# Nanobody replacements against an Acetobacter PilZ domain-containing protein

The target is a PilZ domain-containing protein from Acetobacter.

Target sequence: MEAVALMRTRYDRPRNNQTDSLLQFDSVQPSYEHSHEGMRVRRLRGFDSRTGHFPARIGDQCRLAFSAGGVALSARGATLQDVVRVVYLVKDASKLSSCGSFASDALGANRPATTVLVVEKFDRPEIEIELELIARIPEHALSA

Starting nanobody, numbered sequentially along the chain: EVQLVESGGGLVQAGGSLRLSCVASGITVEDANLAWYRQPPGNERDWVATIMQWLTVYADSVKGRFTVSRDNAKNTLYLQMNSLEPEDTATYYCWDDDNKIWGQGTLVTVSS

Folding the sequences together gives this model.
Amino acid sequence: MEAVALMRTRYDRPRNNQTDSLLQFDSVQPSYEHSHEGMRVRRLRGFDSRTGHFPARIGDQCRLAFSAGGVALSARGATLQDVVRVVYLVKDASKLSSCGSFASDALGANRPATTVLVVEKFDRPEIEIELELIARIPEHALSA
Amino acid sequence: EVQLVESGGGLVQAGGSLRLSCVASGITVEDANLAWYRQPPGNERDWVATIMQWLTVYADSVKGRFTVSRDNAKNTLYLQMNSLEPEDTATYYCWDDDNKIWGQGTLVTVSS
């Protein structure tokens, strides 16, 4: 594990295990928060954008969620290399091993801090994973 | 051929400690997505912990008491079990998620 990966995430079930706070916003589209402290992209879910279909396997959802994250970041002048924290929201943490190679491929040499939140349910039962990305603001985005 | 061989099981008193080993061949433990599972007598296998290059995560029932680690030079995965309870009694298995391979298991018995 590299230096960033040494910030290990505790596996805790959230006390208020509600995905409702993450679903208060409309639809499945990502939401953005931009400040001097960082850029946050929430509600990243791995579905086929043309059909709305969620793949059955958590690994495939993870791959698509990271891809959506990259797109969302690029719209704001950032990339997955700017990510300083990934939040993995999952129903079943035992399935995270299926995400290992996809997360590594998406992040490349970047080793952000990791948080895992175990949730009771999502608004749709087929959802296995949702990501939240916290990224450093690139210099040019600060001047915008 | 991928093989996983667990060892280190045995009888231990409640409150005691035990370290399990999973020696791998056919894969490199440093790069692998590996897990520990356990099967209590008469029950199904339960997930214990997973270790990947970027994350180590534990089941709630063992968090704070169990630690997973690697020895890359020996190509071995470890499970350090502390503050053992009778409910930890089970056959413990190493799992390679990439290749879908189980080890043979090692029995841990925790007496009260």

All structures and effects on binding here are computed, not measured by experiment.

## Step 1: T50S and L55P

In the binder's CDR2, Thr50 rests against target Ser97, and Leu55 against target Thr114 and Val116. What happens to binding with T50S and L55P together?

Predicted binding decreases, and the starting design remains the running best. The variant has no reliable modelled pose. Proline may distort the loop, but the two replacements cannot be judged separately.

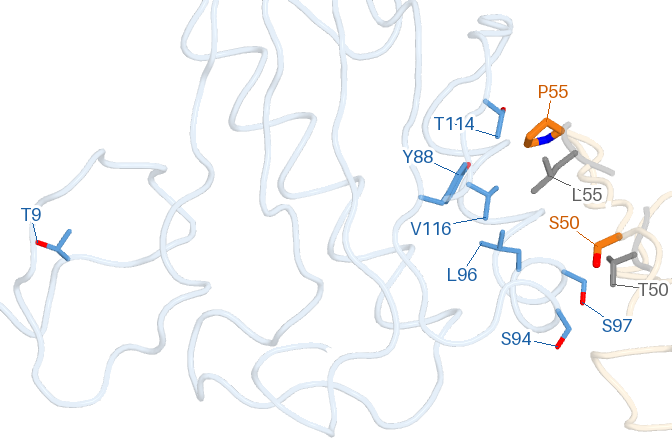
T50S and L55P with target Ser97, Thr114 and Val116, showing old side chains in gray, new ones in orange and target residues in blue. Only one of the repeated predictions is pictured each time, with dashes for its possible hydrogen bonds; the text follows the consensus of the predictions, so the two can differ.

## Step 2: Y58K

Binder Tyr58, in CDR2, makes no consistent target contact. Would Y58K disrupt binding?

Yes, binding is predicted to weaken, so Tyr58 stays. The variant cannot be placed with confidence, and the contacts offer no explanation.

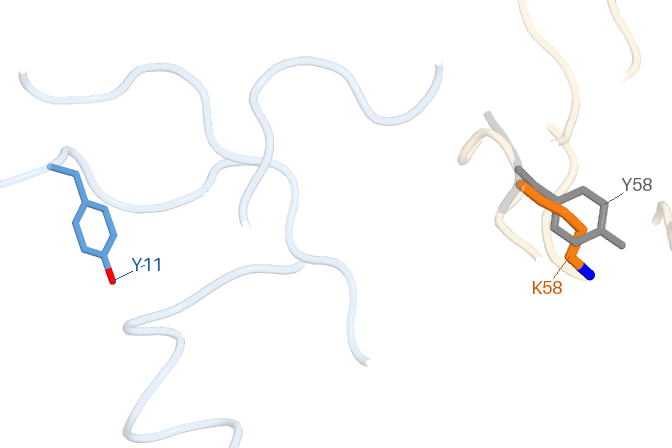
Y58K with target Tyr11.

## Step 3: V57L

Binder Val57, in CDR2, only grazes target Ala93. Does V57L improve, impair or maintain binding?

It likely improves predicted binding and joins the running best. The pose shifts, and Leu57 packs against target Leu96. The longer side chain probably reaches a hydrophobic surface that valine misses.

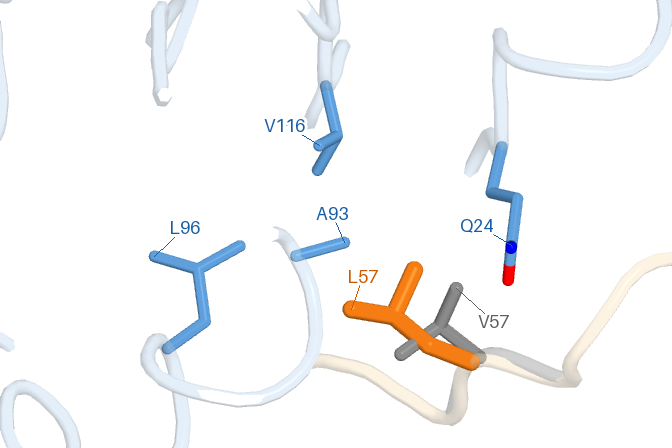
V57L with target Ala93 and Leu96, the old binder superimposed on the new pose.

## Step 4: D98L

Binder Asp98, in CDR3, lightly contacts target Ser101. How does the D98L variant bind compared with the running best?

It is predicted to bind far more weakly and is dropped. No dependable pose emerges. Leucine's side chain cannot hydrogen bond, which may suit this serine-rich target helix poorly.

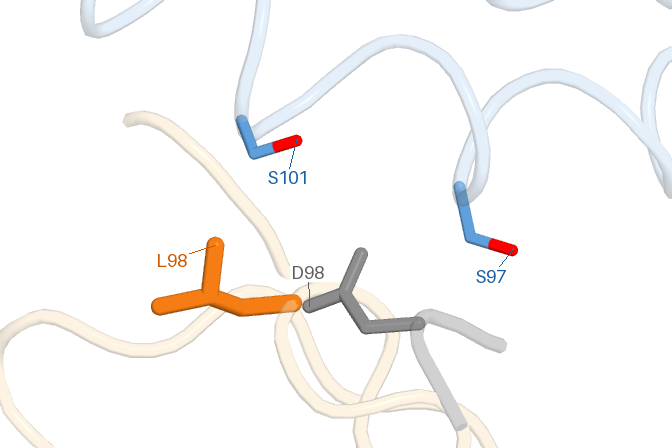
D98L with target Ser97 and Ser101.

## Step 5: N33S and L55W

Binder Asn33, in CDR1, packs against target Gly100 and hydrogen bonds to Ser101, while binder Leu55 touches target Val116. What happens to binding with N33S and L55W?

Predicted binding increases, and both are carried forward. In a shifted pose, Ser33 meets target Ser97, and Trp55 covers target Tyr88, Thr114 and Val116. Binder Trp54 trades target Tyr88 and Thr114 for Leu107 and Arg111, and binder Met52 gains target Gly100. The broad indole of Trp55 plausibly suits these strand residues, though either replacement could drive the gain.

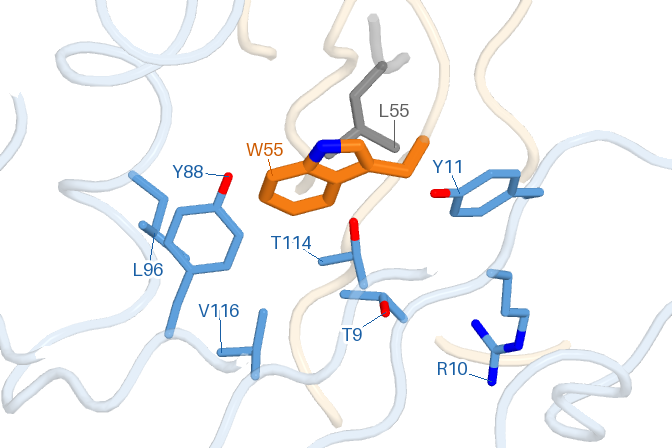
L55W with target Tyr88, Thr114 and Val116.

## Step 6: S33Q and W54Y

Binder Ser33 touches target Ser97. Binder Trp54, in CDR2, lies against target Leu107, Arg111 and Pro112 and hydrogen bonds to the Pro112 backbone. Would S33Q with W54Y disrupt binding?

Yes, the predicted loss is large, and neither is kept. The pose becomes uncertain. Glutamine may crowd the target helix, or tyrosine may cover too little surface.

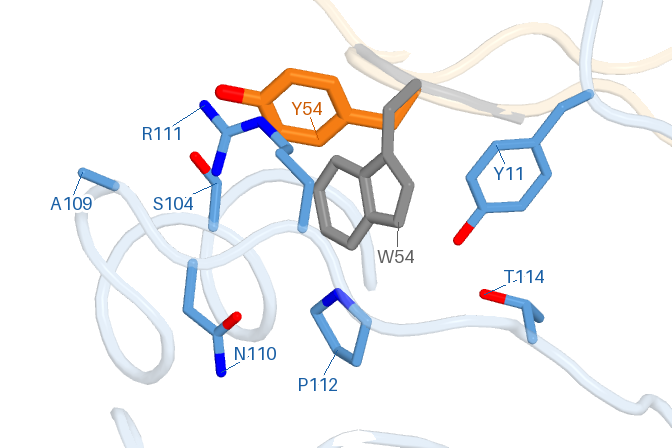
W54Y with target Arg111 and Pro112, the variant superimposed on the earlier design's pose.

## Step 7: Y58K

In the present running best, binder Tyr58 still lacks a stable target contact. Does Y58K improve, impair or maintain binding?

It likely leaves predicted binding about the same and is not adopted. Lys58 brushes target Leu6, and binder Gln53 picks up target Ser104, apparently to little effect.

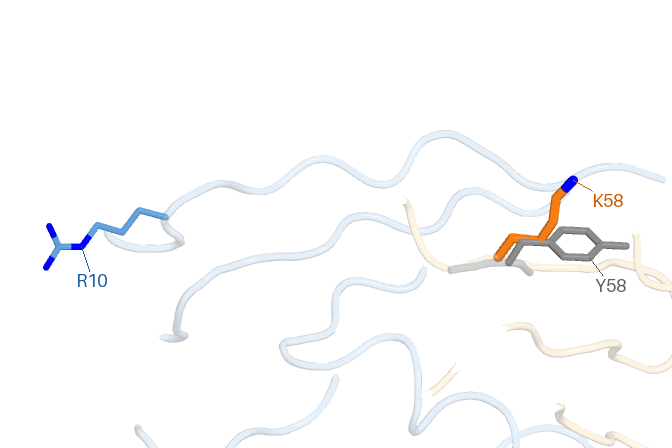
Y58K with target Arg10.

## Step 8: T50S

Binder Thr50 packs against target Ser97. How does the variant with T50S alone bind compared with the running best?

It is predicted to bind more tightly and becomes the running best. Ser50 hardly reaches target Ser97, and binder Met52 loses target Leu96 and Gly100. However, binder Trp47 gains target Leu6, binder Ile51 gains target Met1, and binder Trp54 forms a backbone-to-backbone hydrogen bond with target Glu2. Removing a methyl group may let CDR2 settle against the target's N-terminal segment.

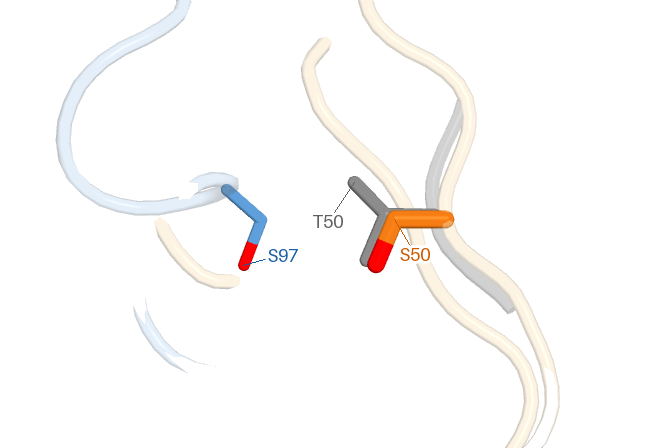
T50S with target Ser97.

## Step 9: Y58K

Binder Tyr58 now skims target Ala3 and Leu6. What happens to binding with Y58K in this setting?

Predicted binding increases, and Lys58 is kept. It only grazes target Leu6, while binder Leu57 loses target Val4 and Val116, so the contacts do not explain the gain. Having also been unfavorable and neutral, this replacement appears to depend on the surrounding design.

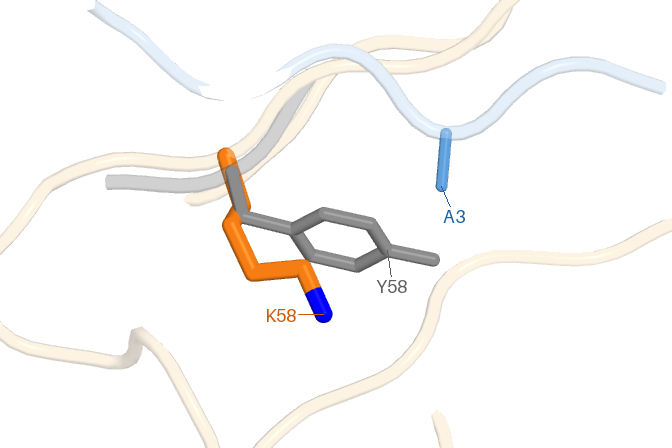
Y58K with target Ala3.

## Step 10: L57I

Binder Leu57 now rests on target Leu6. Would L57I disrupt binding?

No, predicted binding looks essentially undisturbed, and the running best keeps leucine. Ile57 touches target Val4, Leu6 and Val116. Either isomer seems to suit this hydrophobic patch, and the added contacts bring no clear benefit.

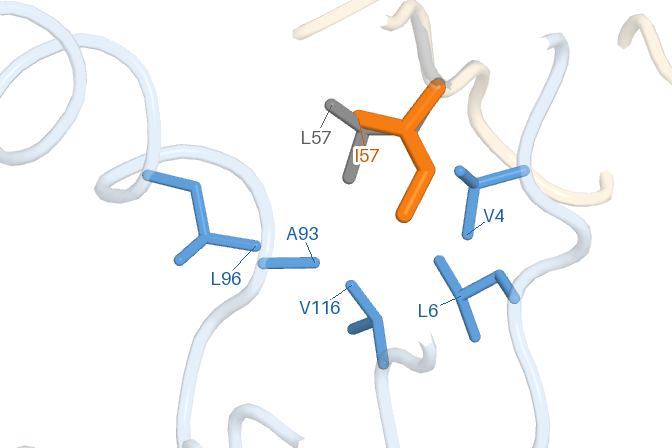
L57I with target Val4, Leu6 and Val116.

## Step 11: M52I

Binder Met52, in CDR2, lies against target Ser97. Does M52I improve, impair or maintain binding?

It likely impairs predicted binding severely, so Met52 stays. Ile52 touches target Leu96 and Ser97, and binder Ser33 gains a hydrogen bond to the target Ser97 backbone. Yet the contacts with target Met1, Glu2 and Leu6 gained in step 8 disappear. Isoleucine branches near the backbone and may displace a loop that flexible methionine accommodates.

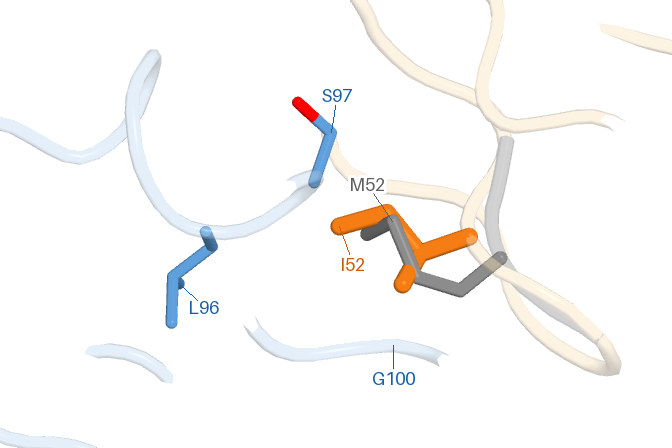
M52I with target Leu96, Ser97 and Gly100.

## Step 12: I51P

Binder Ile51, in CDR2, packs against target Met1. How does the I51P variant bind compared with the running best?

It is expected to bind far more weakly and is discarded. The pose shifts, leaving Pro51 in faint contact with target Ser97. Binder Tyr37 gains a hydrogen bond to target Ser94, but binder Trp54 loses its bonds to target Glu2 and Pro112. Proline, rigid and lacking an amide hydrogen, probably reshapes CDR2.

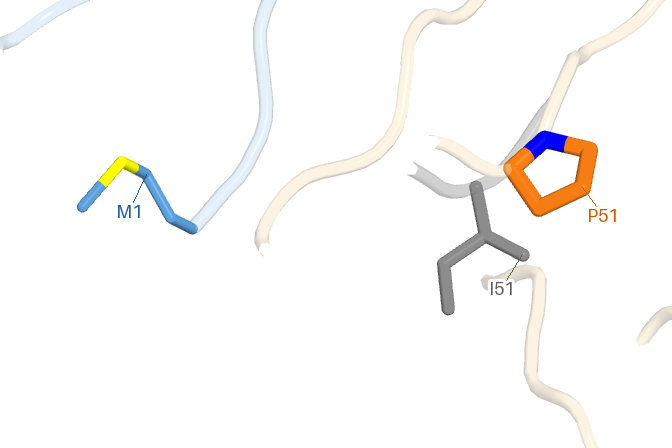
I51P with target Met1.

## Step 13: W54Y

Binder Trp54 now packs against target Ala103, Ser104, Leu107, Arg111 and Pro112, and hydrogen bonds to the backbones of Glu2 and Pro112. What happens to binding with W54Y alone?

Predicted binding decreases, so Trp54 stays. Tyr54 holds on to target Arg111 and Pro112, including the hydrogen bond, but loses the helix contacts and the Glu2 bond. Its smaller ring seems unable to span both helix and loop, which may also have contributed in step 6.

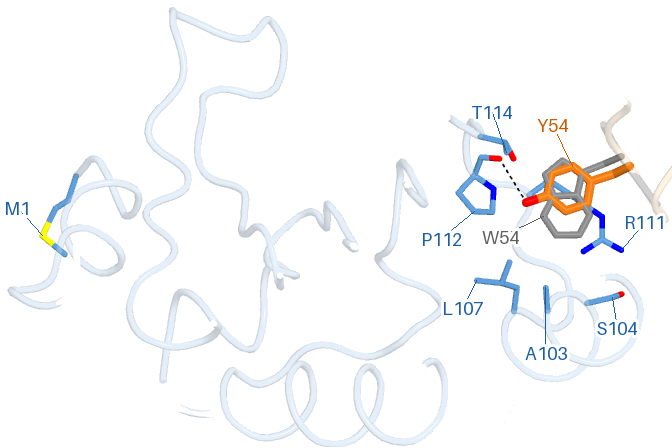
W54Y with target Ala103, Ser104, Leu107, Arg111 and Pro112.

## Step 14: W55L and K58Y

Binder Trp55 covers target Glu2, Val4, Tyr88, Leu96, Thr114 and Val116, while binder Lys58 brushes target Leu6. Would W55L with K58Y disrupt binding?

Yes, predicted binding falls sharply, and neither is retained. Leu55 misses target Glu2 and Tyr88, and Tyr58 only grazes Leu6. Binder Trp47, Ile51 and Gln53 also lose target contacts. Leucine may underfill the site, but the lysine favored in step 9 is gone too, so the cause is unresolved.

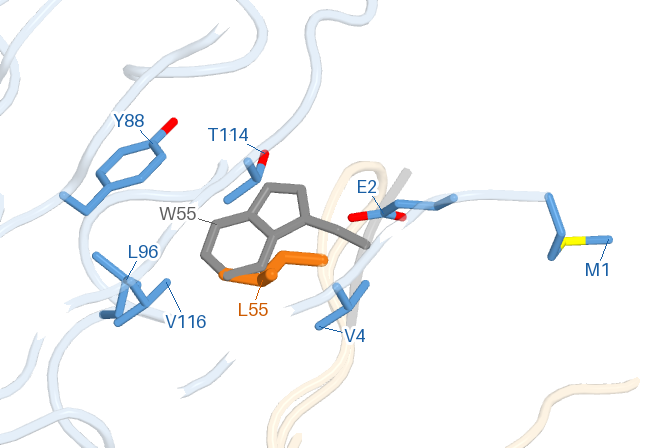
W55L with target Glu2, Val4, Tyr88, Leu96, Thr114 and Val116.

## Step 15: S33T

Binder Ser33 sits against target Ser97. Does S33T improve, impair or maintain binding?

It likely impairs predicted binding greatly, so Ser33 stays. The variant has no trustworthy pose. Threonine keeps the hydroxyl, so its added methyl may be too much beside the target helix in this arrangement.

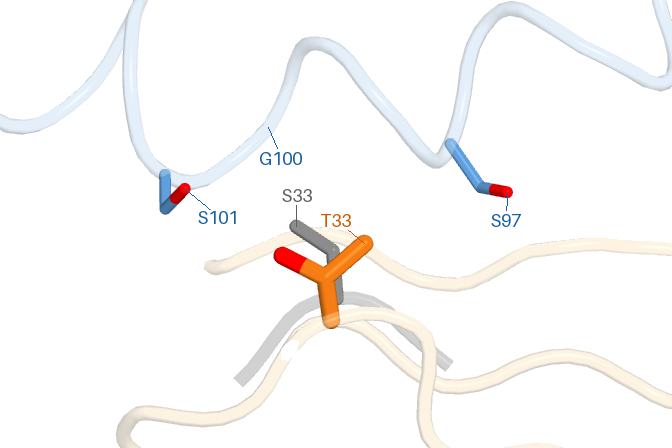
S33T with target Ser97, Gly100 and Ser101.

## The final design

The overall best comes from step 9 and carries N33S, T50S, L55W, V57L and Y58K. It has a confidently modelled interface and is predicted to bind far better than the starting nanobody.

Final sequence: EVQLVESGGGLVQAGGSLRLSCVASGITVEDASLAWYRQPPGNERDWVASIMQWWTLKADSVKGRFTVSRDNAKNTLYLQMNSLEPEDTATYYCWDDDNKIWGQGTLVTVSS

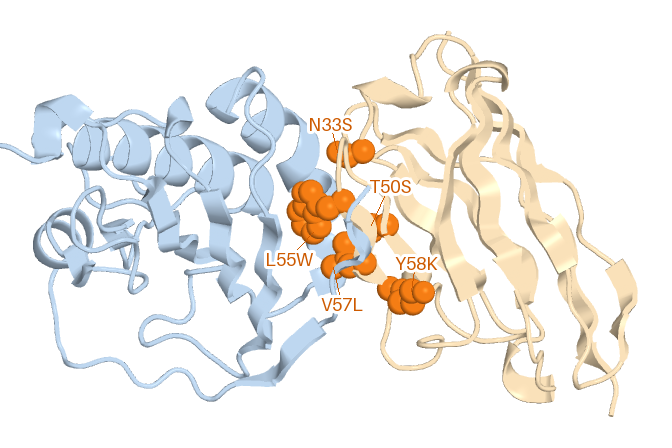
The final complex, with the target pale blue, the binder pale orange and side chains that differ from the start as orange spheres.

## What this target wants from a binder

The predictions favor an interface centered on CDR2. Binder Trp54 bridges the target's helix and its Arg111–Pro112 loop, while binder Trp55 covers the patch around target Val4, Tyr88, Leu96 and Val116. Large aromatic side chains appear to suit both positions, with more direct evidence at 54. Binder Trp54 and Thr56 also form backbone hydrogen bonds with the target's N-terminal strand.

Around them, the models favor small serines at binder positions 33 and 50, isoleucine at 51, flexible methionine at 52, and leucine or isoleucine at 57. Lysine at 58 helps only in the final setting. Binder Asp97 and Asp98 hydrogen bond to target Ser98 and Ser101, respectively. In the binder's framework, Trp47 packs against target Leu6, Ala93 and Ser94, and Asp60 forms a salt bridge with target Arg8. Binder Lys100 lies near the like-charged target Arg57, a possible liability that remains untested.

The predictions argue against proline at binder position 51 and perhaps 55, branching near the backbone at 33, 50 or 52, a smaller ring at 54, and leucine at 98.